# Nanobody mutations at the surface of a YqgE/AlgH family protein

The nanobody covered a patch of strands and loops on its target, a YqgE/AlgH family protein from Actinomycetota. The strands presented mostly nonpolar side chains, while the loops carried several acidic ones.

Target sequence: MAGRLLVATPILGDPNFFRTVILLLDHGDHGSAGVVLNRPVDERVVALIPSLEGSVDASATISFGGPVEPNGVLGVTLQSGELVPADLDEIDIGRPLRIFMGYAGWSPGQLEDELSEHAWWVIEGRPADVFGPEPEELWHRVVARQPDRRRLLANMPEDPRTN

Starting nanobody sequence: QVQLVETGGGLVQAGGSLRLSCAASGSTFLLLKMGWFRQAPGKEREFVATISSSSGSTYYADSVKGRFTISRDNGKNMVYLQMHSLKPEDTAIYYCAARHSSIGRGPEDFPYWGQGTQVTVSS

Computed backbone of the complex, before any changes:
């Protein structure tokens, strides 16, 4: 399951995860973890985390990765064609990198229960889903590219509060 | 929440070897940078070694470089510290520590700690 997307379905009622897209980074008997891809923060990485100056593009912005460890810093990179956690003490400037504050976590069995309740669609992730532009539109882009009836949902309002 | 349990400490003669183990539970091990720290009586906790989450890259304090080896087994959620050529000044409580794949190698950079295991090196 690592490298796949969890795409929030209409059944998911938790307002913290309404229409979220999560990249799974780890999945196993001990639980699962991932990062929310479509909650960017209008804040530069180097402004928030000065120790990364010189290691990331000066214009790079941070994203909200999830509610667990909200002050913790995670990176995601592409290594040998795979979306994997980055080592932020040894950044390879030649590889794409995206920085997150916090992460999404599941206790053992929790993700499996949520899948059985149809809270998430499991979709193959692409590098462009992580490193591409306009992360706010990601849910719609992923849903719209599905080969089945789910693509029809892409034109529904994202958030009831915004109409 | 990450839970860390160290084992393998004990009494060893100078020049001897010892292997410490750290079992991690309660979180996703692959996201964690793991480290070993130590605290001698009356001293502040100091960095010993770290190993990155994804690349497996290692980093060592100058005082242990060439004598100690950190490693991880992601299939078993284990981290090890293999210690060779032990000296009396290596006597300390050794702590396993963890954080997200992230920045920094000081004690202040790690939110998760084990209870520690005593290593005593006699002359």
């Amino acid at each position: 399951m690592a490298g796949r997307l969890l795409v929030a379905t209409p059944i998911l009622g938790d307002p913290n995860f309404f229409r979220t897209v999560i990249l799974l980074l780890d999945h196993g008997d001990h639980g699962s973890a991932g990062v929310v891809l479509n909650r960017p923060v209008d804040e530069r990485v180097v402004a928030l985390i000065p120790s990364l100056e010189g290691s990331v593009d000066a214009s790079a912005t941070i994203s909200f990765g999830g509610p667990v460890e909200p002050n913790g810093v995670l990176g995601v990179t592409l290594q040998s064609g795979e979306l994997v956690p980055a080592d932020l003490d040894e950044i390879d400037i030649g590889r794409p990198l995206r920085i997150f504050m916090g992460y999404a976590g599941w206790s053992p069995g929790q993700l499996e229960d949520e899948l059985s309740e149809h809270a998430w669609w499991v979709i193959e992730g692409r590098p462009a889903d992580v490193f591409g532009p306009e992360p706010e539109e990601l849910w719609h882009r992923v849903v719209a590219r599905q080969p089945d009836r789910r693509r029809l949902l892409a034109n529904m309002p994202e958030d009831p509060r915004t109409n | 929440q990450v839970q860390l349990v160290e084992t393998g400490g004990g009494l060893v003669q100078a020049g001897g070897s010892l292997r410490l183990s750290c079992a991690a539970s309660g979180s996703t091990f692959l996201l964690l940078k793991m480290g070993w720290f130590r605290q001698a009586p009356g001293k502040e906790r100091e960095f010993v070694a770290t190993i990155s989450s994804s690349s497996g890259s290692t980093y060592y304090a100058d005082s242990v470089k060439g004598r100690f080896t950190i490693s991880r087994d992601n299939g078993k959620n284990m981290v090890y510290l293999q210690m060779h050529s032990l000296k009396p000044e290596d006597t300390a409580i050794y702590y396993c520590a963890a954080r997200h794949s992230s920045i920094g190698r000081g004690p202040e950079d790690f939110p998760y700690w084990g209870q520690g295991t005593q290593v005593t090196v006699s002359s």

Every gain, loss and unchanged result described here, like every structure, was computed rather than measured. Residues were numbered sequentially along each chain, without an antibody numbering scheme.

In the starting model, binder L31 in CDR1 lay against target L25, A33, P85 and Y103, and binder K33 formed salt bridges with target D87 and D89. CDR2 met target P85 and D87, while CDR3 reached target L52, E69, L74, Y103 and the loop from A86 to D89. Each trial added one mutation to the parent, meaning the best design up to that point, and was judged against it.

1. S101V, in CDR3, was predicted to bind worse, and the starting design remained the parent. Binder S101 had rested against target L74 and made a hydrogen bond to the backbone of target A86. Valine has no hydroxyl and branches close to the main chain, so it may have removed a polar contact or crowded the loop. The variant could not be placed reliably on the target, which left both explanations open.

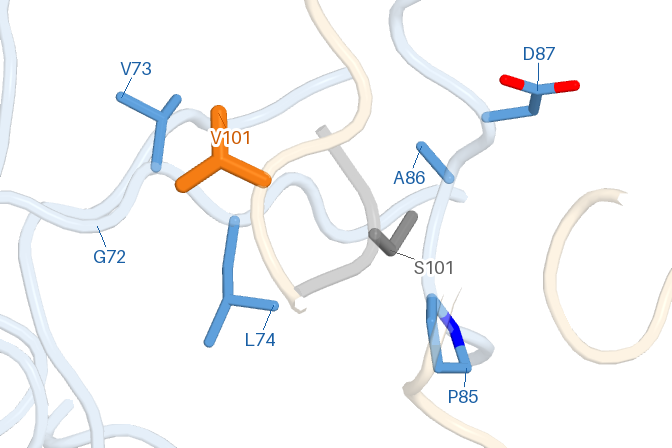
Binder mutation S101V is shown with the variant laid onto the parent's pose, the old side chain in gray, the new one in orange and target residues including V73, L74 and A86 in blue. In every panel, a dashed line is a polar contact in that particular model; some don't hold up in repeat predictions, and the text doesn't count them.

2. With T28R in CDR1, the nanobody was less likely to bind, by the model, and the mutation was dropped. Binder T28 had sat against target A33, a small nonpolar strand residue. A long, charged arginine may have been hard to accommodate there, although no dependable pose emerged to show where it went.

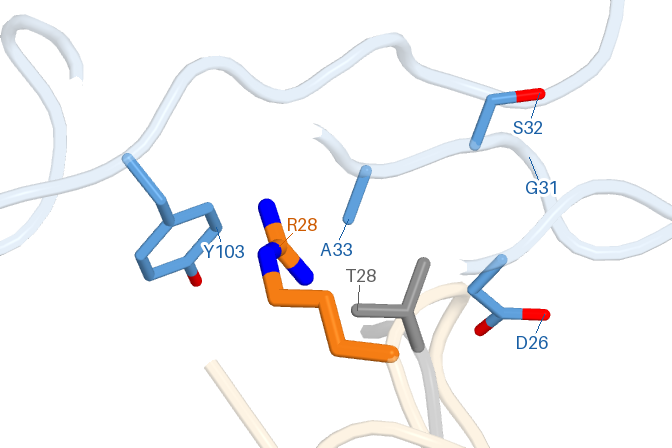
Binder mutation T28R is shown with target D26, G31, S32, A33 and Y103.

3. S52F, in CDR2, was predicted to stabilize the complex and was carried forward. Binder S52 had touched only target D87, whereas the phenylalanine lay across P85, A86 and D87. Aromatic rings pack well on proline and alanine, and this broader contact probably outweighed two losses elsewhere: the hydrogen bond from binder S54 to the backbone of target P85, and the contact of binder H100 with target L74.

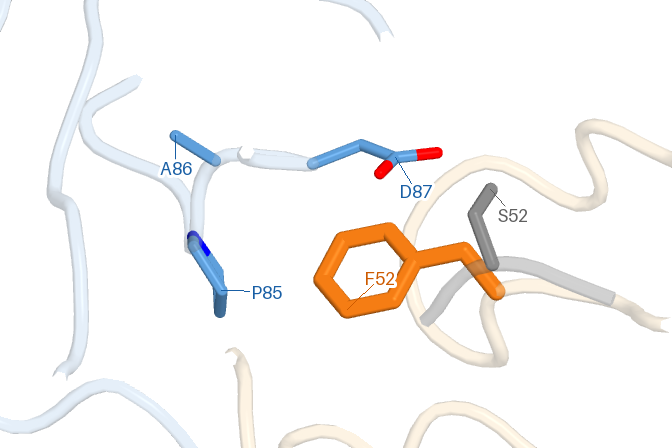
Binder mutation S52F is shown beside target P85, A86 and D87.

4. K33S, in CDR1, was predicted to destabilize the complex severely, so lysine stayed. Binder K33 had formed salt bridges with both D87 and D89 of the target. Serine is uncharged and much shorter, and could replace neither interaction. The model found no convincing arrangement for the variant, suggesting that this charge pairing helped anchor the nanobody on the acidic loop.

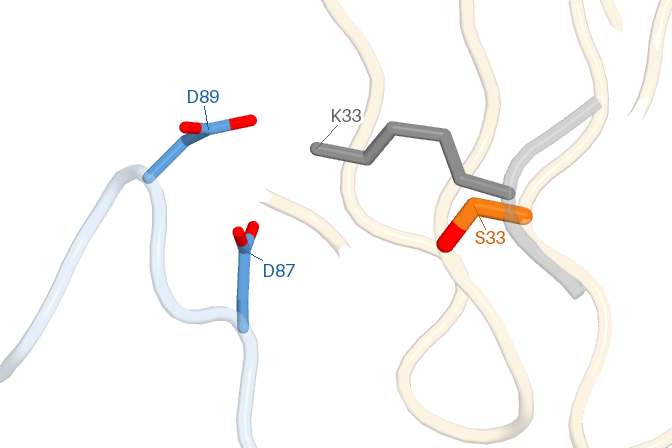
Binder mutation K33S is shown with target D87 and D89.

5. The CDR1 mutation F29T gave a design predicted to bind better, which became the parent. Binder F29 had only grazed target D26, while threonine settled against target H30, G31 and S32. Its neighbours also traded roles: binder L30 gained contacts with target L25, A33 and Y103, and binder L31 lost those with L25, A33 and P85. The smaller, more polar residue appeared to let CDR1 sit differently, so the benefit may have come as much from L30 as from the threonine itself.

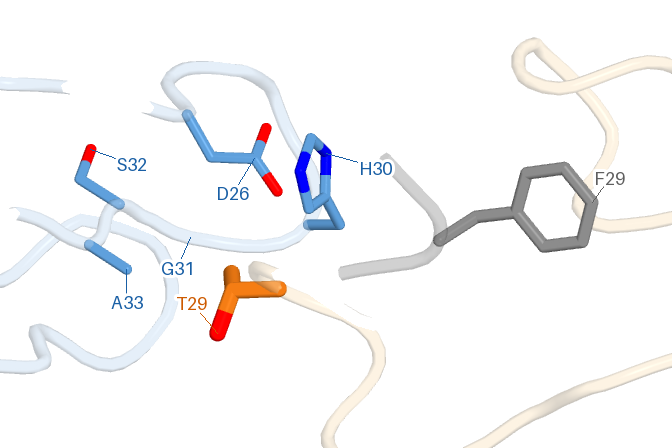
Binder mutation F29T is shown near target D26, H30, G31 and S32, with the earlier binder laid onto the new pose.

6. G104D, in CDR3, made binding less likely in the model and was not kept. The backbone of binder G104 had formed a hydrogen bond with target D89, and the new aspartate put a second negative charge close to that residue. Binder S102 lost its backbone hydrogen bond with target L88, and binder R105 lost its hydrogen bond and packing with D89. Repulsion between the carboxylates probably disturbed this whole stretch of CDR3.

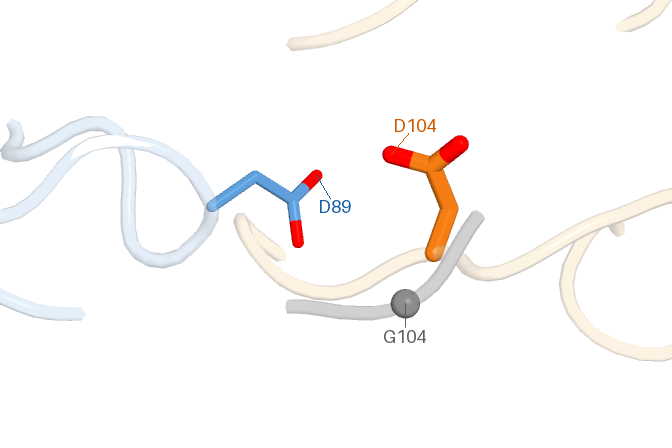
Binder mutation G104D is shown next to target D89.

7. L30P, in CDR1, was predicted to bind far worse, and the parent was unchanged. Binder L30 had packed against target L25, D26, A33 and Y103, with a hydrogen bond from its backbone to D26. Proline lacks an amide hydrogen, restricts the main chain and has less reach than leucine. It may therefore have cost both kinds of contact, but the variant's pose was too uncertain to confirm this.

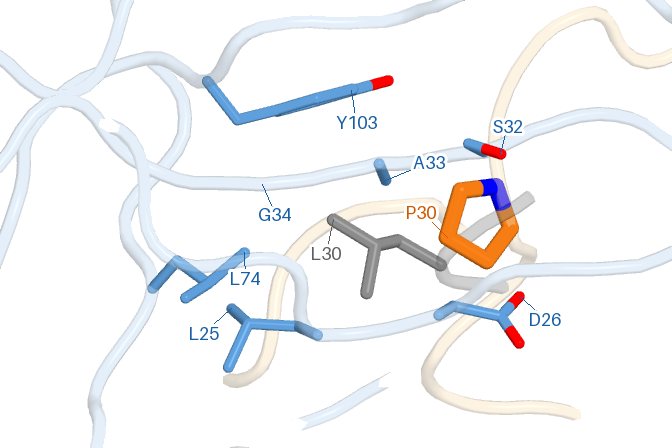
Binder mutation L30P is shown among target residues including L25, D26, A33 and Y103.

8. L30K, at the same position, was predicted to destabilize the complex greatly and was discarded. Lysine kept the backbone hydrogen bond and packing with target D26 but gave up L25, A33 and Y103. Binder L31 picked up target L25, P85 and Y103, while binder T29 lost G31 and S32 and binder L32 lost P85. The charged side chain seemed ill suited to this largely nonpolar patch, and the substitute contacts from L31 apparently did not compensate.

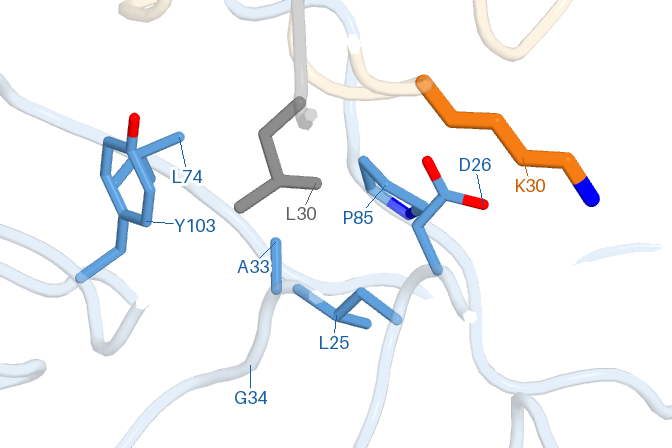
Binder mutation L30K is shown with target residues including L25, D26, A33, P85 and Y103.

9. F52S, which restored the original CDR2 serine, left the nanobody far less likely to bind, by the model. Phenylalanine was retained. The reversion removed the ring that had covered target P85, A86 and D87, and no reliable pose was obtained. Together with trial 3, this indicated that the ring was useful with either phenylalanine or threonine at binder position 29.

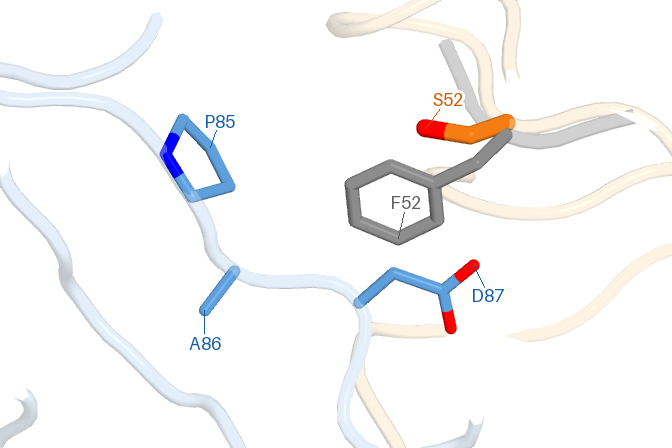
Binder mutation F52S is shown beside target P85, A86 and D87, with the variant laid onto the parent's pose.

10. For T29L in CDR1, the prediction was much worse binding, and threonine stayed. Binder T29 had lain against target H30, G31 and S32, but leucine made no consistent contact. Binder L30 gained target P85 while losing L25, A33 and its backbone hydrogen bond to D26. New hydrogen bonds from binder S27 to target Y103 and from binder T28 to target D26 did not make up the difference. Since both leucine and phenylalanine fared worse than threonine, bulky nonpolar residues here probably interfered with the seating of CDR1.

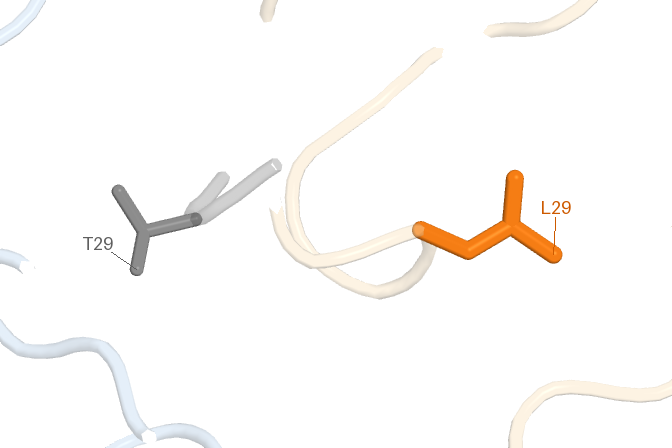
Binder mutation T29L is shown with the earlier binder laid onto the new pose and no target residue near enough to draw.

11. L30W, in CDR1, was predicted to destabilize the complex strongly and was not carried forward. Tryptophan kept the contacts with target L25, A33 and Y103 and added G34, V35 and L74, but lost both the packing and the backbone hydrogen bond with D26. Binder T29 lost target G31 and gained a hydrogen bond to the backbone of H30, and binder H100 gained one to target E69. These contacts did not readily explain so large a penalty, though the bulky ring may have displaced the loop from D26.

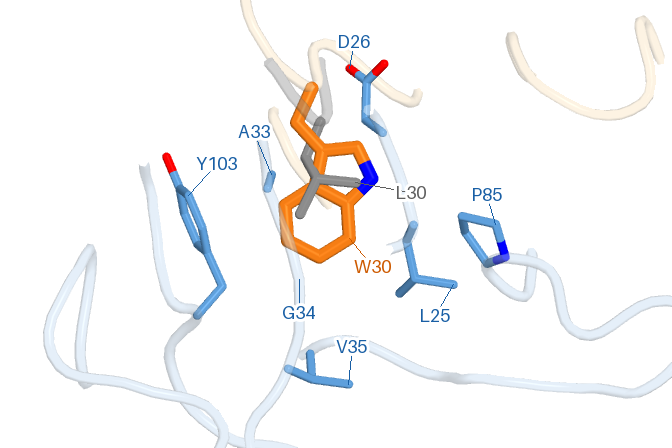
Binder mutation L30W is shown among target residues including L25, D26, A33, G34, V35 and Y103.

12. R105Y, in CDR3, was predicted to bind worse, so the parent kept arginine. Binder R105 had packed against target D89, made a hydrogen bond to its backbone and formed a salt bridge with target E90. Tyrosine preserved only the packing. A neutral ring seemed a poor exchange for a positive charge beside this acidic loop.

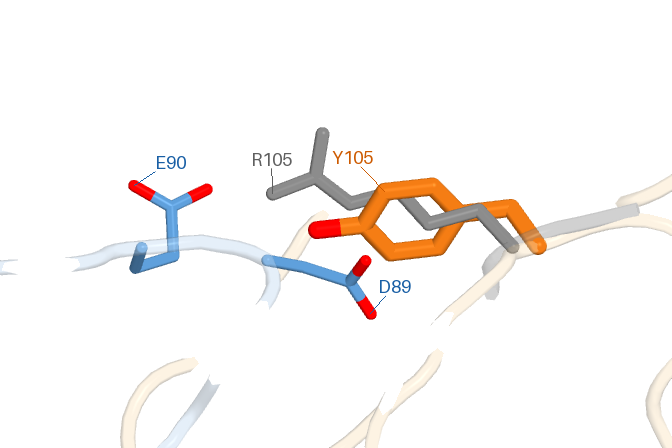
Binder mutation R105Y is shown with target D89 and E90.

13. With R99T in CDR3, the nanobody was more likely to bind, by the model, and this variant became the parent. Binder R99 had formed a salt bridge with target D89, whereas threonine had no lasting contact with the target. Nearby, binder S101 gained a hydrogen bond to the backbone of target V73 and lost its contact with G72. The reason for the gain was unclear. With binder K33 already paired to D89, the arginine may have added little, and a smaller residue may have let CDR3 settle more comfortably.

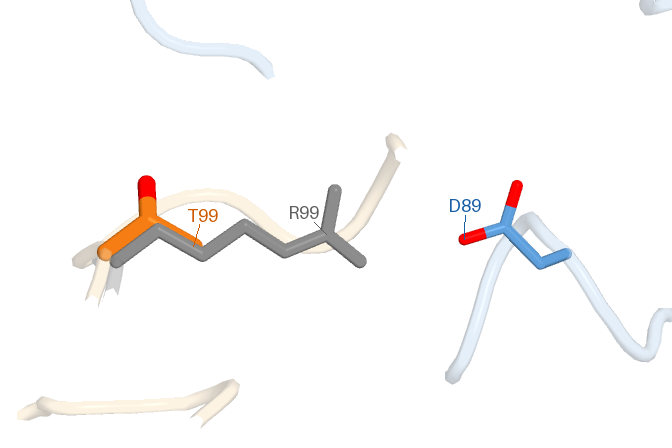
Binder mutation R99T is shown with target D89.

14. R105Y, repeated on the parent carrying T99, was again predicted to destabilize the complex and was dropped. Tyrosine still lay against target D89 but lost the salt bridge that binder R105 made with E90. The same result in two backgrounds supported a role for that charge pair.

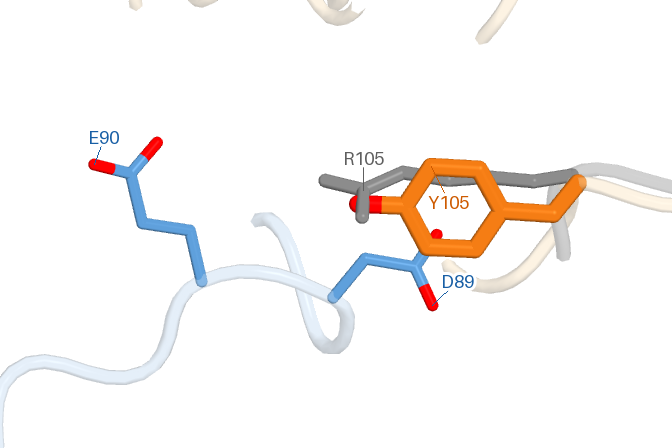
Binder mutation R105Y, in the T99 background, is shown beside target D89 and E90.

15. S54D, in CDR2, left predicted binding about the same, and the parent was retained. Binder S54 had made a hydrogen bond to the backbone of target P85, while aspartate simply rested against that proline. Binder R105 also gained a salt bridge with target D89. These changes may have offset one another, or the serine's hydrogen bond may have mattered little.

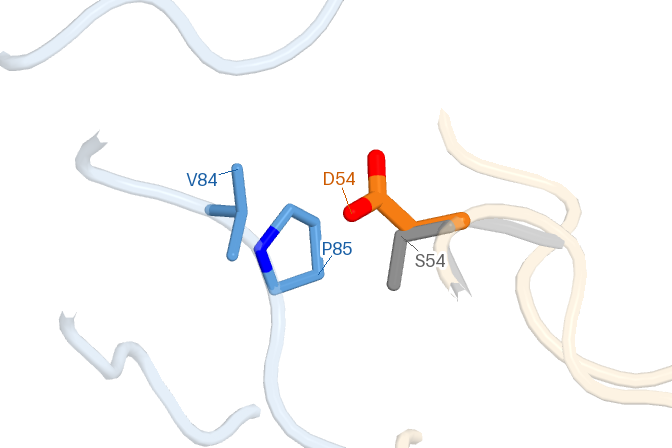
Binder mutation S54D is shown with target V84 and P85.

The best design overall came from trial 13 and carried F29T, S52F and R99T. It was predicted to bind far better than the starting nanobody, and its interface was modelled with confidence.

Final nanobody sequence: QVQLVETGGGLVQAGGSLRLSCAASGSTTLLLKMGWFRQAPGKEREFVATIFSSSGSTYYADSVKGRFTISRDNGKNMVYLQMHSLKPEDTAIYYCAATHSSIGRGPEDFPYWGQGTQVTVSS

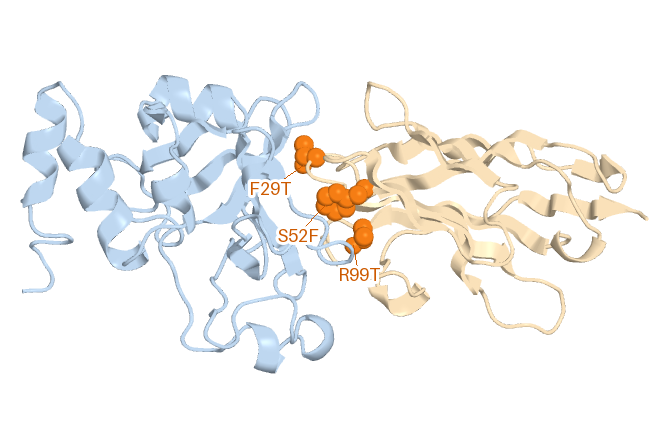
The whole final complex is shown with the target in pale blue, the binder in pale orange and the side chains introduced by F29T, S52F and R99T as orange spheres.

On this target, the predictions favored a small polar threonine at binder position 29 against target H30 to S32, leucine at 30 on target L25, A33 and Y103, and an aromatic ring at 52 over target P85 to D87. They favored positive side chains at binder positions 33 and 105 for target D87, D89 and E90, but threonine over arginine at 99, so not every salt bridge was worth keeping. In CDR3 they preferred serine at 101 and glycine at 104, on either side of the unmutated S102, which made hydrogen bonds to the target backbone, and I103, which lay against target L52, V73 and L88. Binder position 54 tolerated serine or aspartate. The changes to avoid, by the model, were bulky nonpolar residues at 29, proline, lysine or tryptophan at 30, arginine at 28, valine at 101, an acid at 104 beside target D89, and loss of the ring at 52 or the charges at 33 and 105.